Client: The target is a bacterial thioredoxin-like fold domain-containing protein.

Target sequence: MTIRILGPGCMNCQRLASETMSAVAELQLAADVEHVRDPVAISRYGVLATPTLIINGQIRSSGRVPSREKIKDWLEEYR

Starting binder: NPLSNEELLEKVEEAFERARRRYEETGEDDDDQYQYYFFLQIAAHVLLSNDRELIRRRLEALKEFKKRVEGDEEMSELVDELIERMEKVLQ

Backbone model:
């Protein structure tokens, strides 16, 4: 399972990272989580907002920090 | 002479760096300056990519973004420069 968080590291990016890591830990998943901060790399994703959460190459949230419960629901889809 | 696209990117990067440094020093992203200049940095890289579909999508987002930053003279100028150049690429 690959998880990517796109953004520069502002407060909302840190909140998204924290909630995502908690969701992964609570579900006891093995996940490759990376925070992508490089604007060149982010530009190639074609996303229009940050922070953006990508799970297994699929954009699940953009410009918002979803609830931990919602993140868990998405993670369960890939089990 | 007008700035090259690469020189415009440098100008955007300098503005972003000032906002990032302020955020790191204070812990505050007042008026979303750090986030907004990062958005412009991404837009500048999209412009330099010459990928017309990425540019088309980003141009639409920039026009909406412009409404949010009308009160910020520096940011408004950078947005206008990016919009103008993206429109030329798509012509």
């Amino acid at each position: 399972m690959t998880i990517r968080i796109l953004g520069p590291g502002c407060m909302n990016c840190q909140r998204l990272a924290s909630e995502t890591m908690s969701a992964v830990a609570e579900l006891q998943l093995a996940a490759d989580v990376e925070h992508v901060r490089d604007p060149v790399a982010i530009s190639r994703y074609g996303v229009l907002a940050t922070p953006t959460l990508i799970i297994n190459g699929q954009i699940r949230s953009s410009g918002r920090v979803p609830s931990r419960e919602k993140i868990k629901d998405w993670l369960e889809e890939y089990r | 002479n007008p700035l090259s696209n690469e020189e415009l990117l440098e100008k955007v990067e300098e503005a972003f760096e000032r906002a990032r440094r302020r955020y790191e020093e204070t812990g505050e992203d007042d008026d979303d300056q750090y986030q907004y200049y990062f958005f412009l940095q991404i837009a500048a890289h999209v412009l330099l990519s010459n990928d017309r579909e990425l540019i088309r999508r980003r141009l639409e987002a920039l026009k909406e973004f412009k409404k949010r930053v009308e009160g910020d003279e520096e940011m408004s100028e950078l947005v206008d420069e990016l919009i103008e150049r993206m429109e030329k690429v798509l012509q």

Consultant: All structures and binding outcomes here are computer predictions, not measurements.

Client: What happens when the binder takes Phe38Ser and Ile42Val?

Consultant: The candidate scores far below the starting design, our reference, and has no reliable docked position. In the reference, binder Phe38 covers target Gly7, Pro8, Pro39 and Ile42, while binder Ile42 meets target Pro39, Ile42 and Ser43. Both edits remove hydrophobic bulk, so either could contribute.

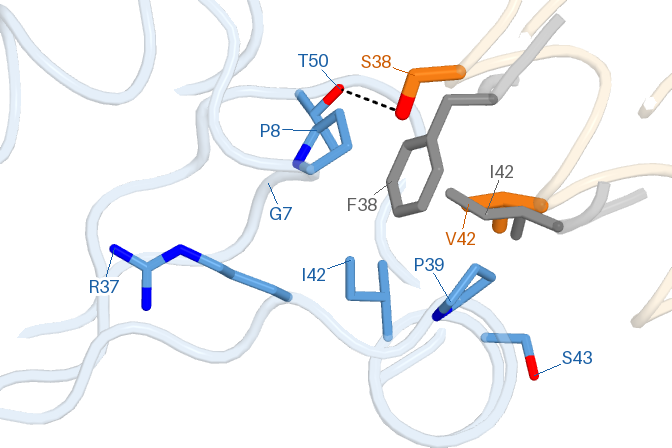
Phe38Ser and Ile42Val by target Pro8, Pro39 and Ile42, with old side chains gray, new ones orange and target residues blue. The close-ups each come from a single predicted structure, whose polar contacts are dashed; the text follows the consensus of the predictions, so the two can differ.

Client: And Ile83Val, in the binder's fourth helix?

Consultant: Computed binding is essentially unchanged, so the reference stays. Neither side chain keeps contact with the target, and binder Phe16 slips off target Pro8 at no apparent cost.

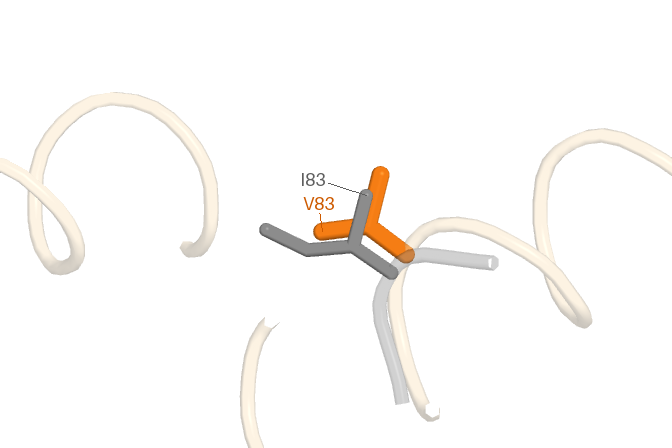
Ile83Val, with no target residue near enough to draw.

Client: How about Gln41Asn with Arg58His?

Consultant: It ranks lower, and its placement is uncertain. In the reference, binder Gln41 rests on target Pro39, while Arg58 lies against target Leu48 and hydrogen-bonds to the Val47 backbone. The shorter replacements may not reach as well.

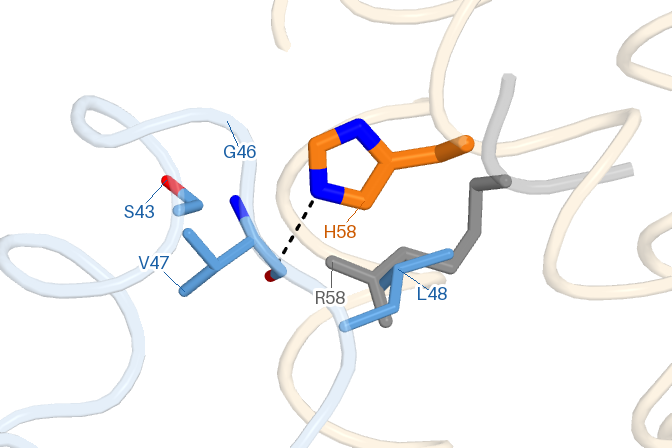
Arg58His beside target Gly46, Val47 and Leu48.

Client: What do Tyr34Asp and Ala61Leu do?

Consultant: The modelled interface deteriorates sharply, leaving no dependable pose. Binder Tyr34 normally lies on target Pro8 and Cys10 and hydrogen-bonds to the Pro8 backbone, while Ala61 touches target Leu48. Trading the ring for a small charged group could be costly, as could crowding Leu48.

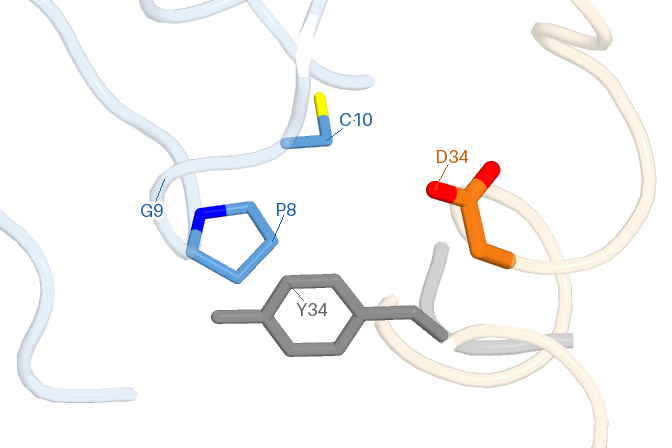
Tyr34Asp at target Pro8, Gly9 and Cys10.

Client: Take Gln41Leu, Ile42Val and Arg52Lys together.

Consultant: The modelled interaction gets stronger, and this becomes the reference. Binder Leu41 stays on target Pro39, whose nonpolar ring plausibly prefers leucine to glutamine. Val42 keeps the isoleucine's partners, and Lys52 remains off the interface. Binder Glu28 and Asp31 also gain contact with target Met11. No edit can claim sole credit, but valine's tolerance here points to Phe38Ser as the earlier problem.

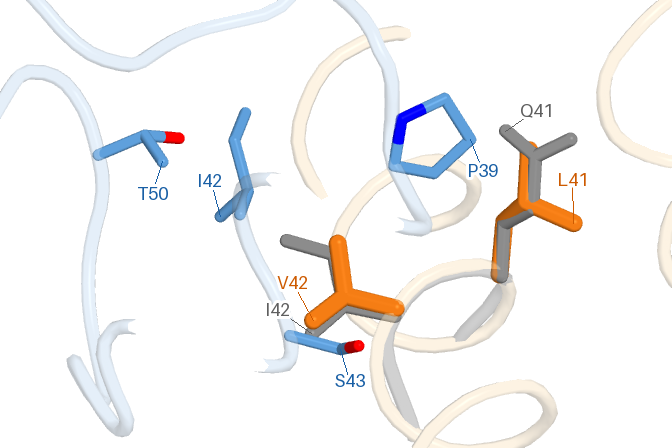
Ile42Val and Gln41Leu by target Pro39, Ile42 and Ser43.

Client: What about Phe39Ala with Val46Arg?

Consultant: Computed binding goes down steeply. Binder Ala39 touches target Leu48, which the phenylalanine only grazed, and Arg46 adds a hydrogen bond to the target's Ser43 backbone. However, binder Tyr23 loses packing on target Met11 and its bond to Gln14. The bulky arginine or the missing ring may shift how the binder sits.

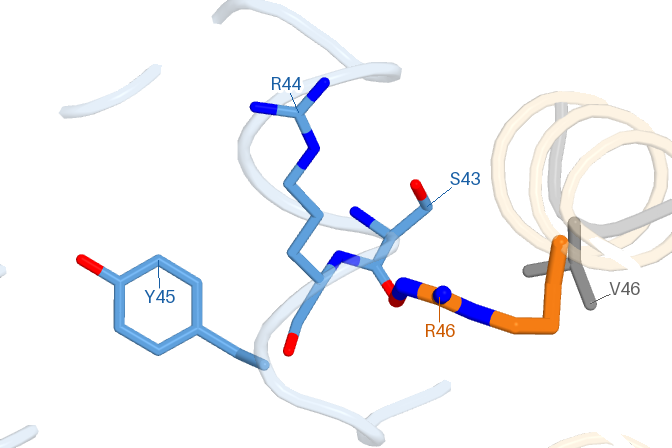
Val46Arg near target Ser43, Arg44 and Tyr45.

Client: And Val46Met alone?

Consultant: That scores below the reference. Binder Met46 reaches past target Ser43 to Gly46 and Leu48, but Tyr23 again loses its bond to target Gln14. I infer that a compact side chain fits better here, even with fewer contacts.

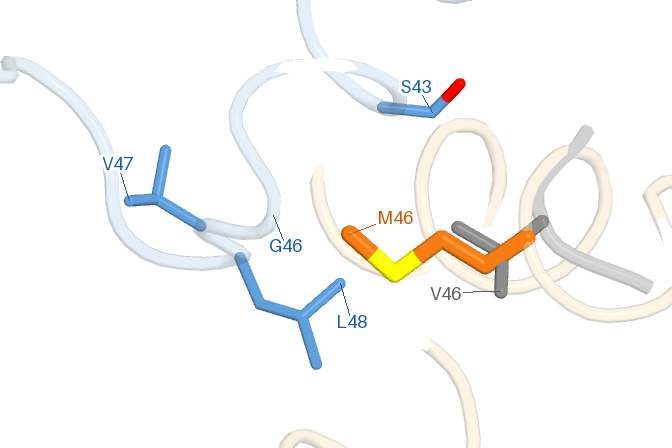
Val46Met beside target Ser43, Gly46 and Leu48.

Client: How do Gln35Glu and Arg58Asn fare?

Consultant: The modelled interface improves, and both edits carry forward. Binder Glu35 keeps the glutamine's contact with target Cys10 and adds a hydrogen bond to Asn12, whose amide suits a carboxylate. Asn58 gives up the bond to target Val47 but stays on Leu48. Binder Phe39 and Val42 settle onto Leu48 too, with Phe39 also reaching Ala49, while some contacts with target Met11 disappear. Either edit could drive the gain.

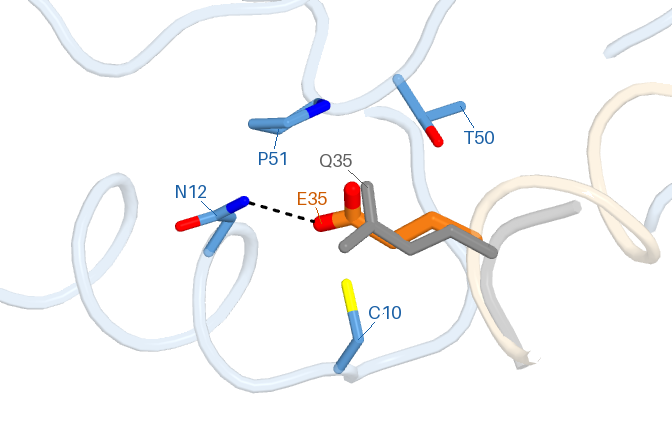
Gln35Glu near target Cys10, Asn12 and Thr50.

Client: What does Val42Met do?

Consultant: It ranks much lower. Binder Val42 nests among target Pro39, Ile42, Ser43 and Leu48. Methionine reaches Thr50 but abandons Ser43 and Leu48, and binder Ala43 and Asn58 lose Leu48 as well. The site seems shaped for a shorter, branched side chain.

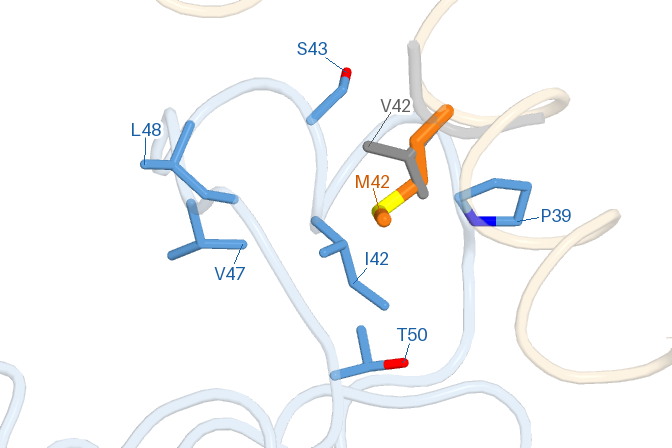
Val42Met among target Pro39, Ile42, Ser43, Leu48 and Thr50.

Client: Suppose the edits are Phe38Leu and Arg57Gln.

Consultant: The modelled interaction gets far weaker, with no trustworthy pose. Binder Arg57 only brushes target Tyr45 and Gly46 in the reference, whereas Phe38 spans Gly7, Pro8, Pro39, Ile42 and Thr50. I suspect leucine cannot replace that broad ring, though the pairing leaves this unproven.

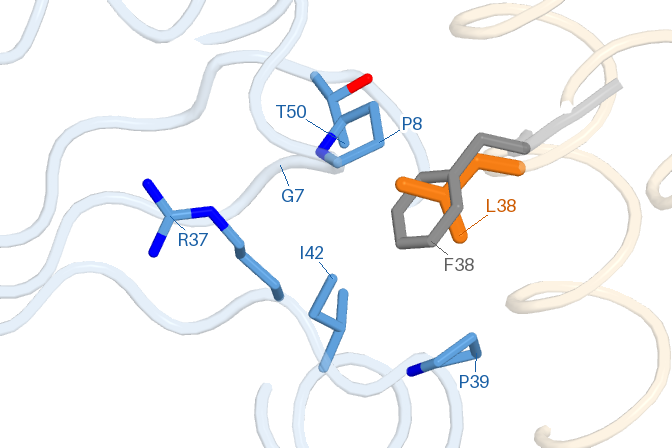
Phe38Leu by target Pro8, Pro39, Ile42 and Thr50.

Client: What about Glu35His, Phe39Arg and Val42Met?

Consultant: The candidate scores well below the reference. Binder His35 loses target Cys10 and Asn12, merely skimming Thr50. Arg39 keeps target Leu48 and Ala49 and adds a backbone hydrogen bond, while Met42 again leaves Ser43. That methionine is damaging alone, so the other edits are hard to judge.

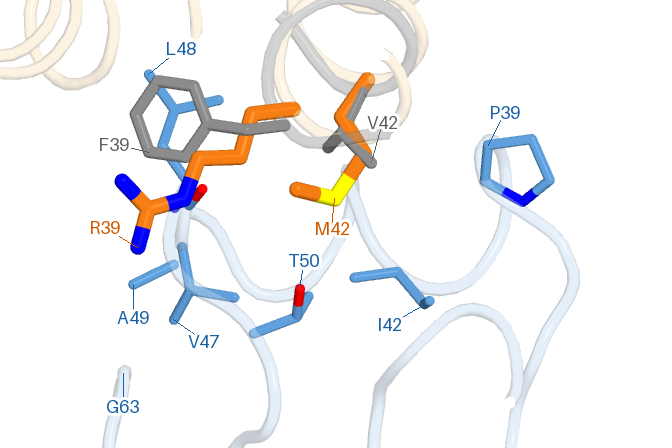
Val42Met and Phe39Arg near target Ile42, Leu48 and Ala49.

Client: And Phe39Tyr by itself?

Consultant: Computed binding goes up, making this the reference. Binder Tyr39 lies on target Leu48 and Ala49 just as phenylalanine does. No new hydrogen bond appears, so the contacts do not explain the gain.

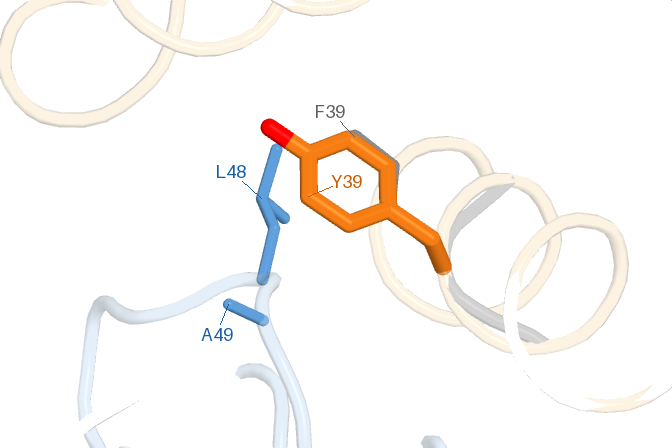
Phe39Tyr against target Leu48 and Ala49.

Client: How does Phe38Thr compare?

Consultant: The modelled interface deteriorates badly. Binder Thr38 retains only target Pro8, losing Gly7, Pro39, Ile42 and Thr50, and Tyr23 loses its bond to the target's Met11 backbone. This single edit supports the idea that the large ring fills a space smaller residues leave open.

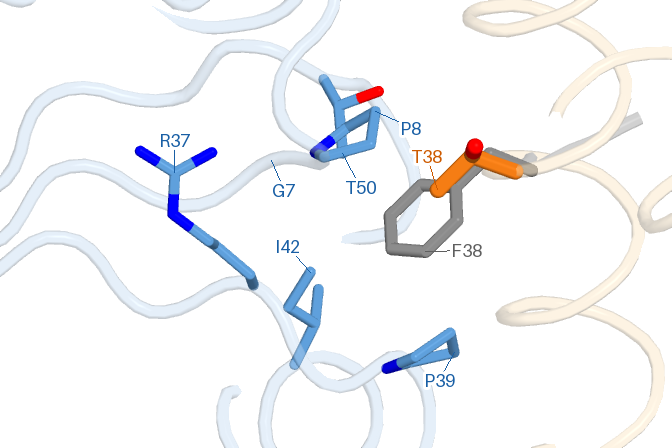
Phe38Thr by target Gly7, Pro8, Pro39, Ile42 and Thr50.

Client: What comes of Phe16Tyr, Tyr34Phe and Ala61Glu?

Consultant: The combination ranks lower. Binder Phe34 still covers target Pro8 and Cys10, but has no hydroxyl to bond with the Pro8 backbone. Tyr16 stays marginal. Glu61 gains a bond to the target's Ala49 backbone but puts a charge beside nonpolar Leu48. That charge or the missing hydroxyl could be responsible.

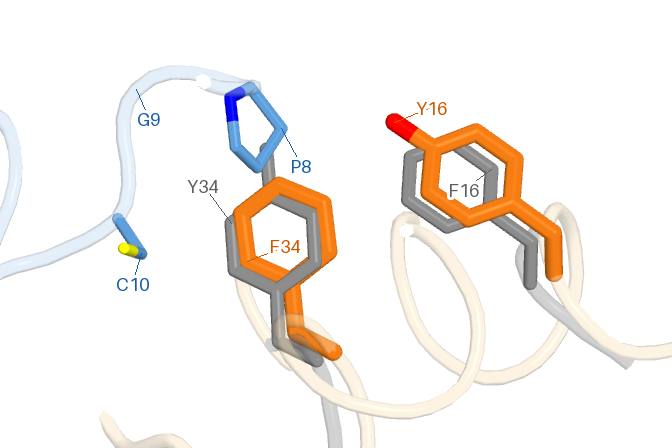
Tyr34Phe and Phe16Tyr near target Pro8, Gly9 and Cys10.

Client: And Tyr34Ala?

Consultant: Computed binding goes down a long way. Binder Ala34 has no lasting hold on the target, and Tyr23 also lets go of target Cys10 and Met11. Tyr34 appears both to grip this loop and to support its neighbour's contacts.

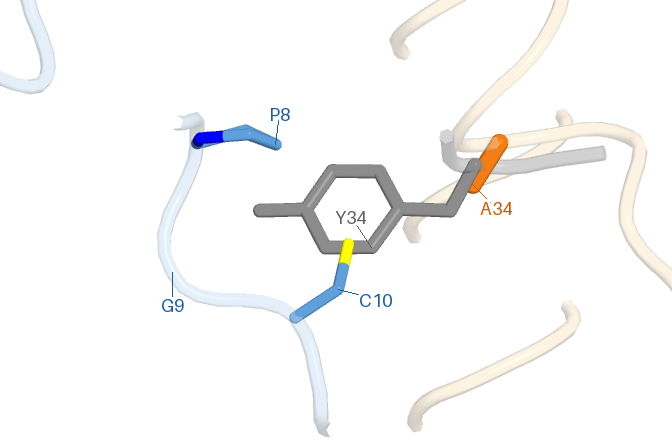
Tyr34Ala at target Pro8, Gly9 and Cys10.

Client: What about Phe16Met, Asn58Arg and Leu62Met?

Consultant: The modelled interaction gets much weaker. Binder Arg58 recovers its bond to the target's Val47 backbone, but Tyr39 and Val42 lose target Leu48, and Phe38 loses Thr50. Both methionines give up faint contacts. Arginine may displace better packing around Leu48, although the methionines could also disturb the binder's fold.

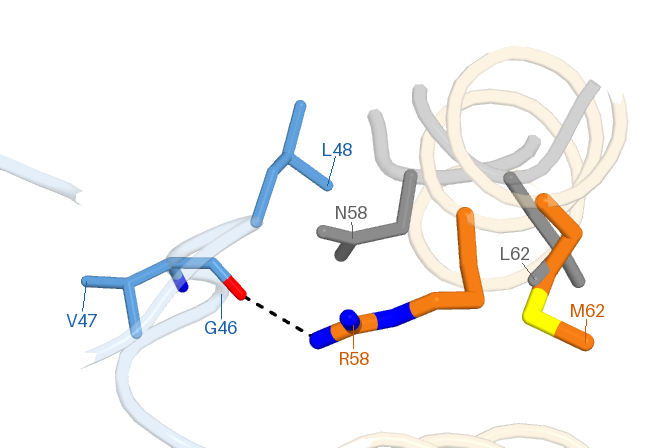
Asn58Arg and Leu62Met near target Gly46, Val47 and Leu48.

Client: Which design comes out best?

Consultant: The Phe39Tyr candidate, which also carries Gln35Glu, Gln41Leu, Ile42Val, Arg52Lys and Arg58Asn. It ranks far higher than the start, with a confidently predicted interface.

Final binder: NPLSNEELLEKVEEAFERARRRYEETGEDDDDQYEYYFYLLVAAHVLLSNDKELIRRNLEALKEFKKRVEGDEEMSELVDELIERMEKVLQ

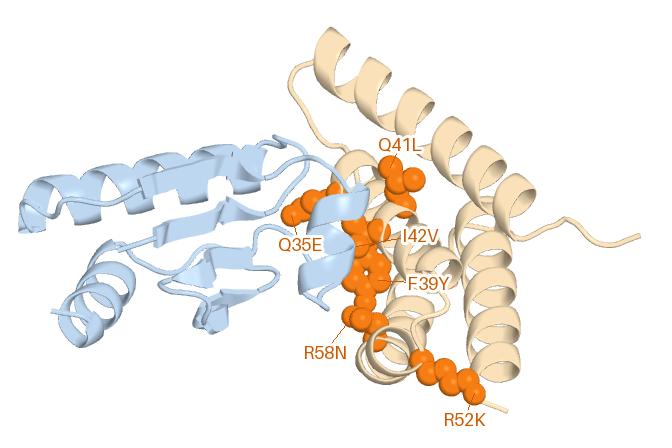
The final complex, with the target pale blue, the binder pale orange and side chains that differ from the start as orange spheres.

Client: So what does this target want from a binder?

Consultant: The predictions favor an interface carried by the binder's second helix, anchored by aromatic rings. Phe38 fills the space between target Pro8, Pro39, Ile42 and Thr50. Tyr34, helped by Tyr23 from the first helix, holds the target's Pro8 to Met11 stretch through packing and backbone hydrogen bonds. Tyr39 covers target Leu48 and Ala49.

Around these, they favor compact hydrophobic side chains at binder positions 42 and 46, with His45 resting on target Pro39 and Val40. Leu41 on target Pro39, Glu35 bonding to Asn12 and Asn58 beside Leu48 also fit, though each arrives with other edits. Avoid shrinking the rings at binder positions 34 and 38, placing long side chains at 42 or 46, or gaining a hydrogen bond at the expense of packing around target Leu48.